Student: The target is a THAP4-like heme-binding beta-barrel domain from Anaerolineae, and the binder is a 67-residue minibinder.

Target: MGPGSACPTDQSAYNGAVGSKQSGDRMIHEQVDFLQHLIGTWEGFGHAEYPTIAPTRYREVLIFRVHPDKPMLQVEQKTWRQHTDLSESLLHWEFGFMRQADEAHYDWTNTQNNGRIEVMRGHFGLNGQQVIGDFSTETFANDPRMIEATRRLVLDGDQLRYTLSMATNAHPSLRIHLEGDLRRTISP

Starting binder: SEKEEEREKLEEEAEELFEKVRDDGDKEAFEKADEALEEFAKKNTDAASRALFIKLLDKLYNFSVFP

Here is the predicted structure of the unmutated complex.
């Protein structure tokens, strides 16, 4: 089942072995274009908690953009912390791409303001009216502290909730780190 | 200058706390550094002080493995 992208998937990353599934793949592709559901600007707030930080609330803008000439999404995330004088500081900034790698799998790659690079692989499915995306990081680069991370996206119409879990050298058990609750804005 | 001395003092205080955050994952040191940065920012709004504040806040969060 696909997310909210209308783009055809780049099948070159898929090992060509799916020719025998053509009629089933056509039904899945036609019924569920999961990337299309993500397109837009999503705004809201999140909460960060981890053994190494004070719990904090952050404001977020998450953008999935499409270009008509490319069958993928550009993804940009910014989060801000509000200070006591009501000014804001940017906390997290990441930019990357999400694309369908084959009929069932998606790639999400990004680079982050602390120098971390992630190559994530995941899938989308339906749970009633909700679109669920589950991603795990296959490769971290430029941040040797990271062992494991997962991201779950839950899209319900104009509401997007997410959870990011991570494990690090100092805290090697996977645990929830970030939770966000965002809404699609009408003013793009 | 007086502003420059305040910036140097903040950097020295932050360095001690940042070592504990980076090396030990010390949440209390994180909280102390965060509070010191907030108090500094309240008193010091000139461009050089704002640049230092932004730099140290980014470093604090990176040392704590954020995100």
């Amino acid at each position: 089942m696909g997310p909210g992208s209308a783009c055809p998937t780049d099948q070159s990353a898929y090992n060509g072995a799916v020719g025998s599934k053509q009629s089933g793949d056509r039904m899945i592709h036609e019924q569920v274009d999961f990337l299309q559901h993500l397109i837009g600007t999503w705004e809201g707030f999140g909460h960060a908690e981890y053994p190494t930080i004070a719990p904090t609330r952050y404001r977020e803008v998450l953008i999935f953009r499409v270009h008509p000439d490319k069958p993928m999404l550009q993804v940009e995330q910014k989060t801000w912390r509000q200070h006591t004088d009501l000014s804001e500081s940017l906390l997290h900034w990441e930019f990357g791409f999400m694309r369908q790698a084959d009929e069932a799998h998606y790639d999400w790659t990004n680079t982050q303001n602390n120098g971390r690079i992630e190559v994530m692989r995941g899938h989308f499915g339906l749970n009633g009216q909700q679109v669920i995306g589950d991603f795990s990081t296959e490769t971290f680069a430029n941040d040797p502290r990271m062992i494991e991370a997962t991201r779950r996206l839950v899209l319900d119409g104009d509401q997007l909730r997410y959870t990011l879990s991570m494990a690090t050298n100092a805290h090697p058990s996977l645990r929830i780190h970030l939770e966000g609750d965002l809404r699609r804005t009408i003013s793009p | 200058s007086e502003k420059e001395e305040e910036r140097e003092k903040l950097e020295e205080e932050a360095e001690e706390l940042f070592e504990k955050v980076r090396d030990d994952g010390d949440k209390e040191a994180f909280e102390k550094a965060d509070e010191a940065l907030e108090e500094f920012a309240k008193k010091n709004t000139d461009a050089a002080s704002r640049a230092l504040f932004i730099k140290l806040l980014d470093k604090l969060y990176n040392f704590s493995v954020f995100p």

Where do they meet?

Tutor: On the barrel's strands and neighbouring loops. Binder helix 2 runs from the target's I53 and A54 to its R81, H83 and T84. Helix 3 leads into a tail that lies against target L91, H92, R145 and M166. All structures and binding effects here are computed, not measured. Each step is compared with the parent, the best design so far.

Student: What happens with K to F at position 27 and L to N at position 57?

Tutor: Computed binding drops sharply, leaving no reliable pose. In the parent, binder K27 rests against target I53, while L57 only grazes the target. A polar group at 57 may disturb the helix's hydrophobic packing, but either substitution could be responsible.

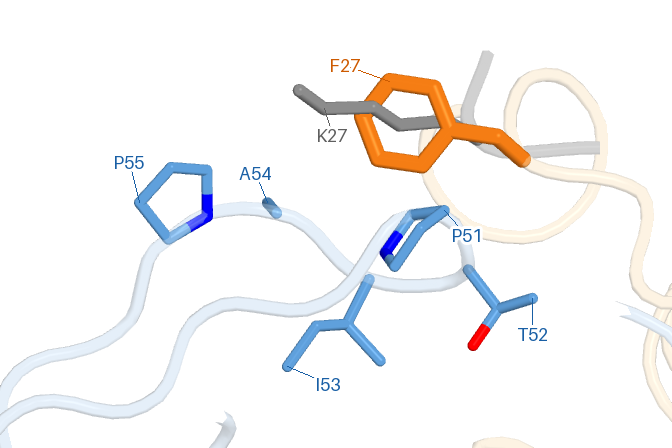
K to F at position 27 beside target P51 to P55, with the old side chain gray, the new one orange and target residues blue. In every panel, a dashed line is a polar contact in that particular model; the discussion ignores those that don't recur across predictions.

Student: Next come D to E at position 34, L to E at position 57 and V to K at position 65.

Tutor: The modelled interaction gets far weaker, and its geometry is uncertain. Binder D34 has a salt bridge to target R81, which a longer acid might misalign. Binder V65 touches target R145 and M166, where lysine could meet repulsion. The effects cannot be separated.

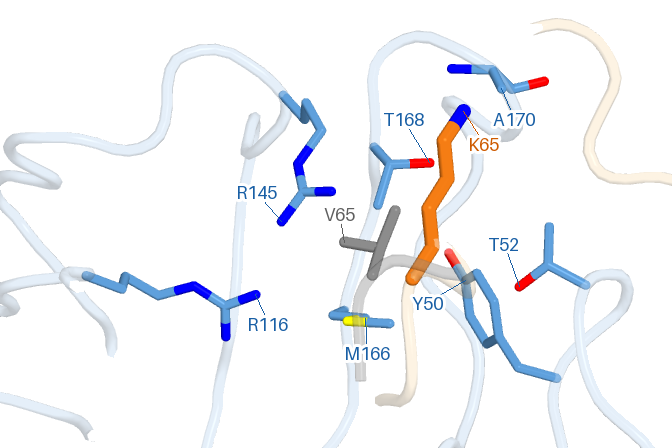
V to K at position 65, laid onto the parent's pose, near target R116, R145 and M166.

Student: And A to L at position 41 with L to I at position 57?

Tutor: This variant is predicted to bind more tightly and becomes the parent. Binder A41 makes no lasting contact, whereas leucine reaches target H83 and D85. I57 stays peripheral, like L57. Binder R50 and Y61 also gain hydrogen bonds, to target E88's backbone and T56 respectively. The added packing plausibly helps, though neither substitution is tested alone.

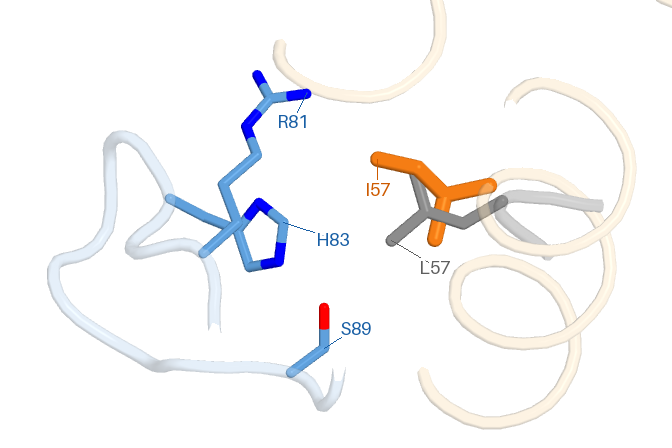
L to I at position 57, near target R81, H83 and S89.

Student: What about E to N at position 38, L to H at position 41 and K to T at position 42?

Tutor: Computed binding falls a long way, with no dependable pose. Binder E38 forms a salt bridge with target R81 and hydrogen bonds with H83 and T84. Asparagine is shorter and neutral, so it probably cannot keep that network. Replacing binder L41 may also cost packing, while K42 hardly meets the target.

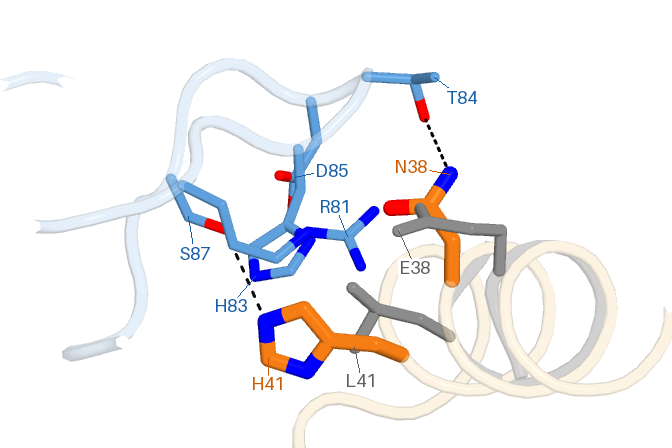
E to N at position 38 and L to H at position 41, near target R81, H83, T84 and D85.

Student: Suppose the step is just P to F at position 67.

Tutor: The design is predicted to bind more weakly. Binder P67 lies against target H92, its backbone bonded to R116. Phenylalanine keeps H92 and adds L178, but bonds to H177 instead. Its neighbour F66 loses contact with target N114 and L178. In this parent, the ring seems to shift the tail at a net cost.

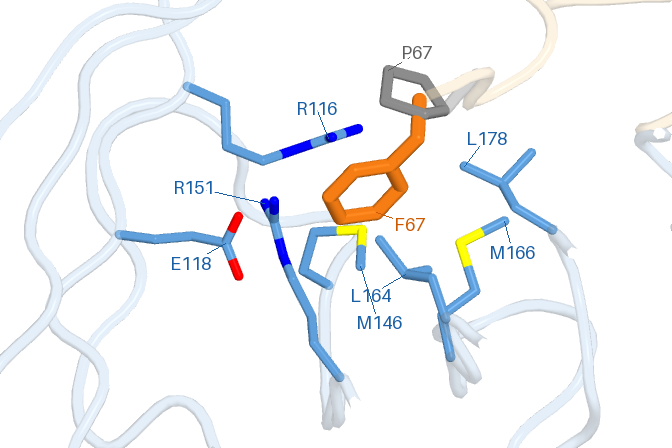
P to F at position 67, near target R116, L164, M166 and L178.

Student: How does N to D at position 62 fare?

Tutor: Computed binding is essentially unchanged, so the parent stays. The binder's backbone still bonds to target R145, and aspartate adds a salt bridge to it. Perhaps the cost of stripping water from both charges cancels the gain.

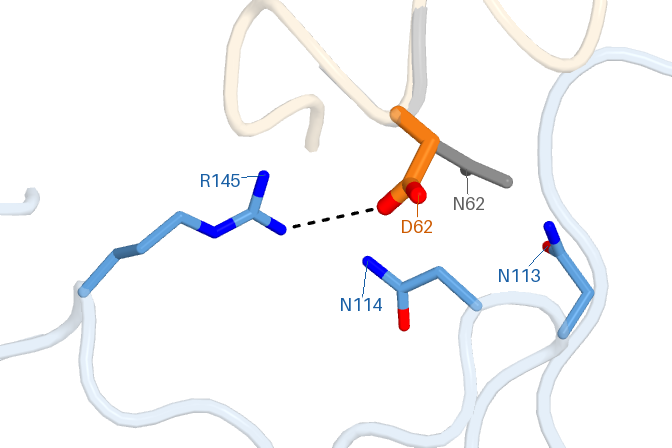
N to D at position 62, beside target N113, N114 and R145.

Student: And S to A at position 64?

Tutor: The modelled interaction stays about as strong, and the substitution is not kept. Binder S64 bonds to target T52 through its backbone. Alanine does the same and also nestles against T52, suggesting that the hydroxyl is dispensable.

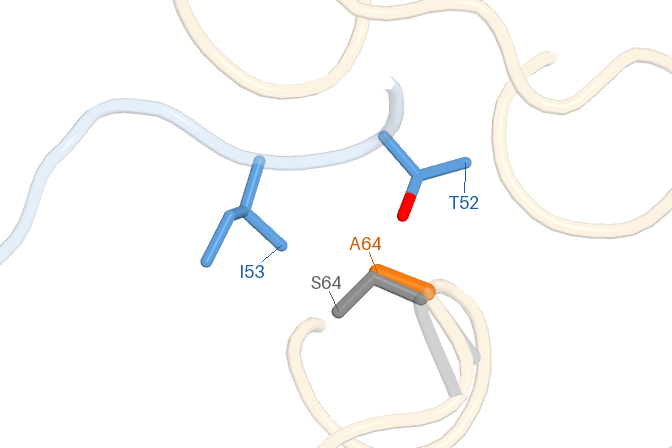
S to A at position 64, beside target T52 and I53.

Student: What follows from E to T at position 38 and V to A at position 65?

Tutor: Much weaker predicted binding, without a trustworthy pose. Threonine lacks the charge and reach that binder E38 offers target R81. Alanine would fill less of the space that binder V65 occupies against target R145 and T168. Both losses may contribute.

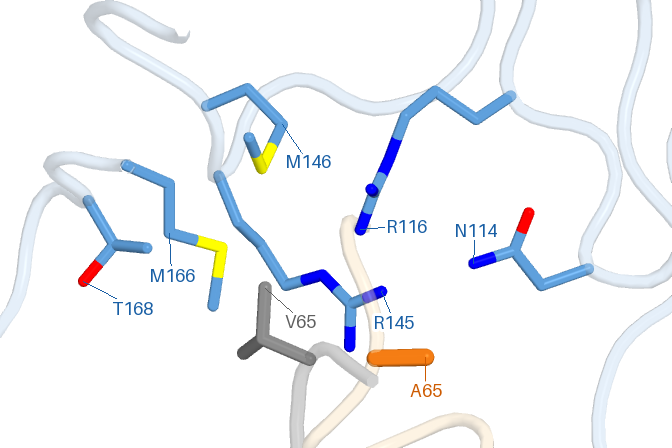
V to A at position 65, laid onto the parent's pose, near target R145, M166 and T168.

Student: Now take K to R at position 27, I to V at position 57 and P to F at position 67.

Tutor: Computed binding goes down. Binder R27 loses lysine's contact with target P51 but bonds to I53's backbone, and V57 remains marginal. F67 leaves target H92 for a patch including M146, L164 and M166. Meanwhile binder R50, Y61 and F66 lose hydrogen bonds, which may outweigh the ring's new contacts.

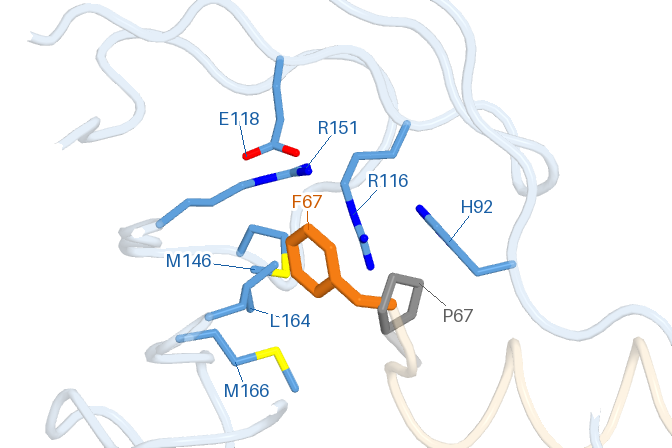
P to F at position 67, near target H92, M146, L164 and M166.

Student: What about E to Q at position 38 with S to Q at position 64?

Tutor: The modelled interaction weakens greatly, and no clear pose emerges. Glutamine matches binder E38 in size but cannot form its salt bridge with target R81. That hints that charge matters, although a larger residue at binder 64 could also crowd target T52.

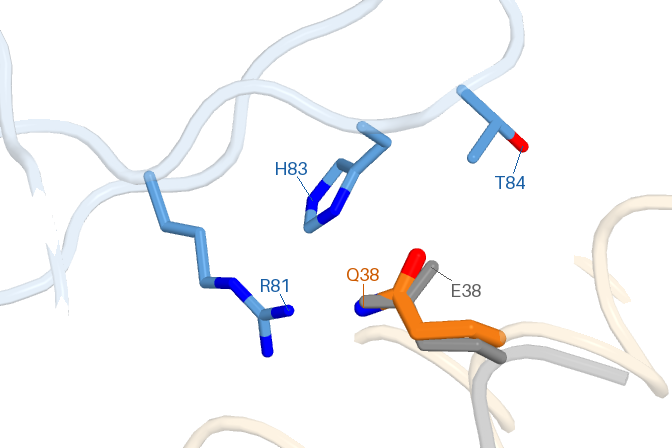
E to Q at position 38, beside target R81, H83 and T84.

Student: And L to I at position 41 with P to K at position 67?

Tutor: That pair is predicted to bind more weakly. Unlike leucine, binder I41 misses target H83 and only brushes D85. K67 gains a hydrogen bond to target Q77 and a salt bridge to E94, but sits near the positive R151 and gives up proline's bond to R116. Lost packing and repulsion are both plausible causes.

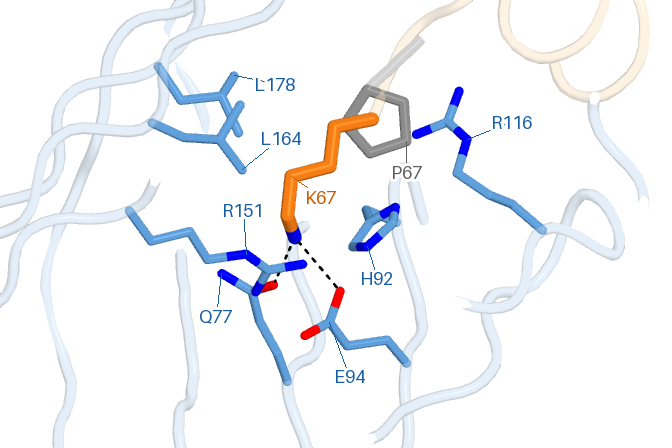
P to K at position 67, near target Q77, E94, R116 and R151.

Student: Next is K to A at position 27 with R to F at position 50.

Tutor: Computed binding goes down steeply, and the binder's placement is unresolved. Binder K27 lies along target P51, T52 and I53, a stretch alanine is probably too short to cover. Binder R50 hydrogen-bonds to target S87 and E88's backbone, which a phenyl ring cannot do.

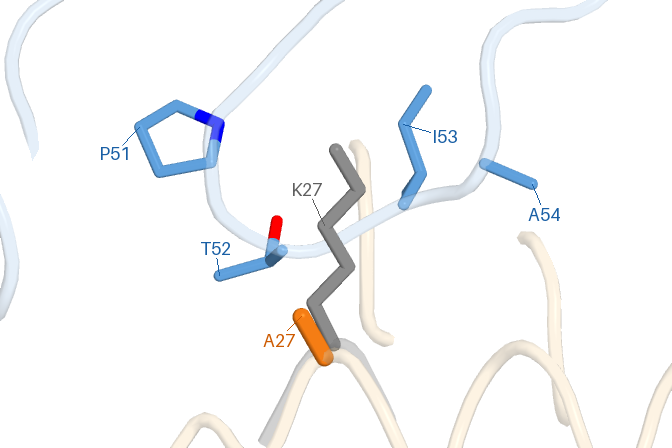
K to A at position 27, laid onto the parent's pose, beside target P51 to A54.

Student: What of F to A at position 30, E to V at position 31 and S to K at position 64?

Tutor: The variant is predicted to bind far more weakly, with no convincing pose. Binder F30 covers target I53 and A54, while E31 scarcely reaches A54. Removing the ring likely sacrifices hydrophobic contact, though lysine at binder 64 might also fit poorly beside target T52.

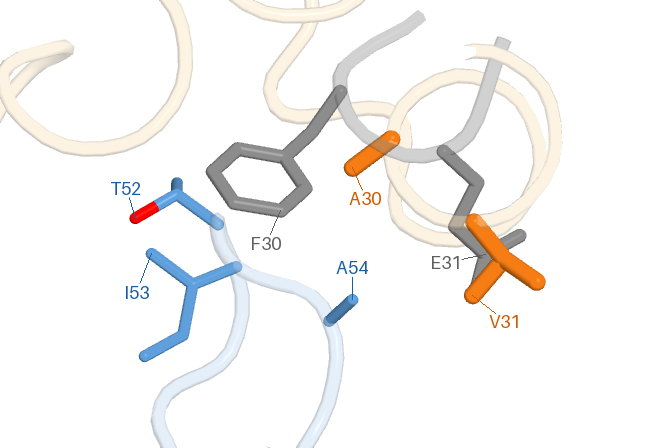
F to A at position 30 and E to V at position 31, beside target T52, I53 and A54.

Student: And F to Y at position 30 alone?

Tutor: The modelled interaction gets stronger, giving a new parent. Tyrosine covers target I53 and A54 just as phenylalanine does. Binder F66 gains contact with target I53 and T56, and V65 with M166. Similar shifts accompany weaker predicted binding with F67 alone, so the contacts do not explain this gain.

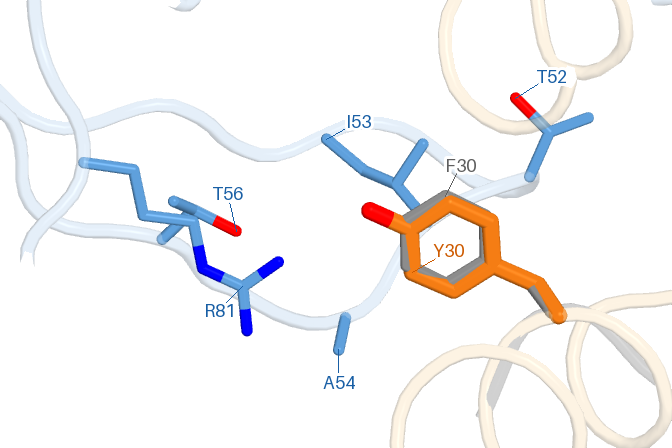
F to Y at position 30, near target I53, A54, T56 and R81.

Student: What about K to L at position 42, Y to H at position 61 and P to F at position 67?

Tutor: Computed binding goes up, and all three are kept. Binder L42 settles against target T84 and D85, which lysine only skims. H61 retains tyrosine's contact with target L91 and adds a hydrogen bond to R81. F67 keeps proline's contacts with target H92, L178 and R116, while adding Y58, T79, L91 and a backbone bond to H177. The smaller histidine may leave room for the ring, which would fit F67's poorer showing alongside Y61, but no single substitution can take the credit.

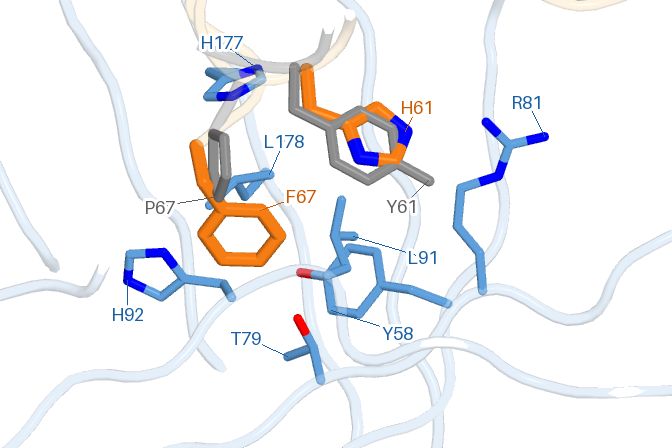
P to F at position 67 and Y to H at position 61, near target Y58, T79, R81, L91 and H92.

Student: Which design is best overall?

Tutor: This last one, carrying Y30, L41, L42, I57, H61 and F67. It is predicted to bind far more tightly than the start, with a confidently modelled interface.

Final binder: SEKEEEREKLEEEAEELFEKVRDDGDKEAYEKADEALEEFLLKNTDAASRALFIKLIDKLHNFSVFF

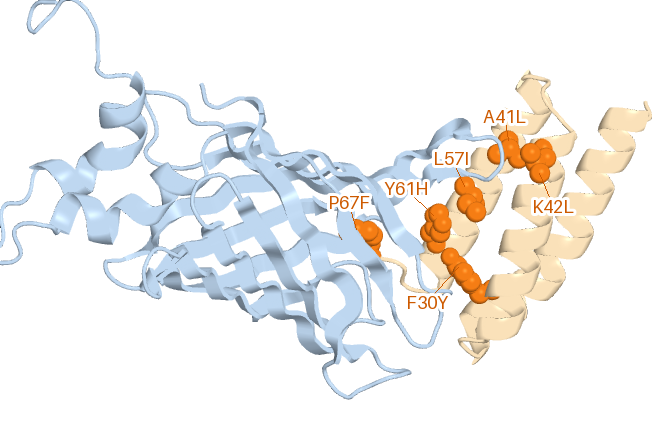
The final complex, with the target pale blue, the binder pale orange and side chains that differ from the start as orange spheres.

Student: So what does this target want from a binder?

Tutor: The predictions favor acids at binder 34 and 38 facing target R81, leucines at 41 and 42 against target H83 to D85, and a hydrogen-bonding arginine at 50. Beside target T52 to A54, they favor lysine at binder 27, tyrosine at 30 and a small residue at 64. In the tail, V65 and F66 supply hydrophobic contact, with F67 favored only in the design that also has Y30, L42 and H61.

They disfavor neutralizing binder E38, removing the ring at 30, polar residues at 57 and lysine at 65 or 67 near the target's arginines, although each of these warnings comes from combined substitutions.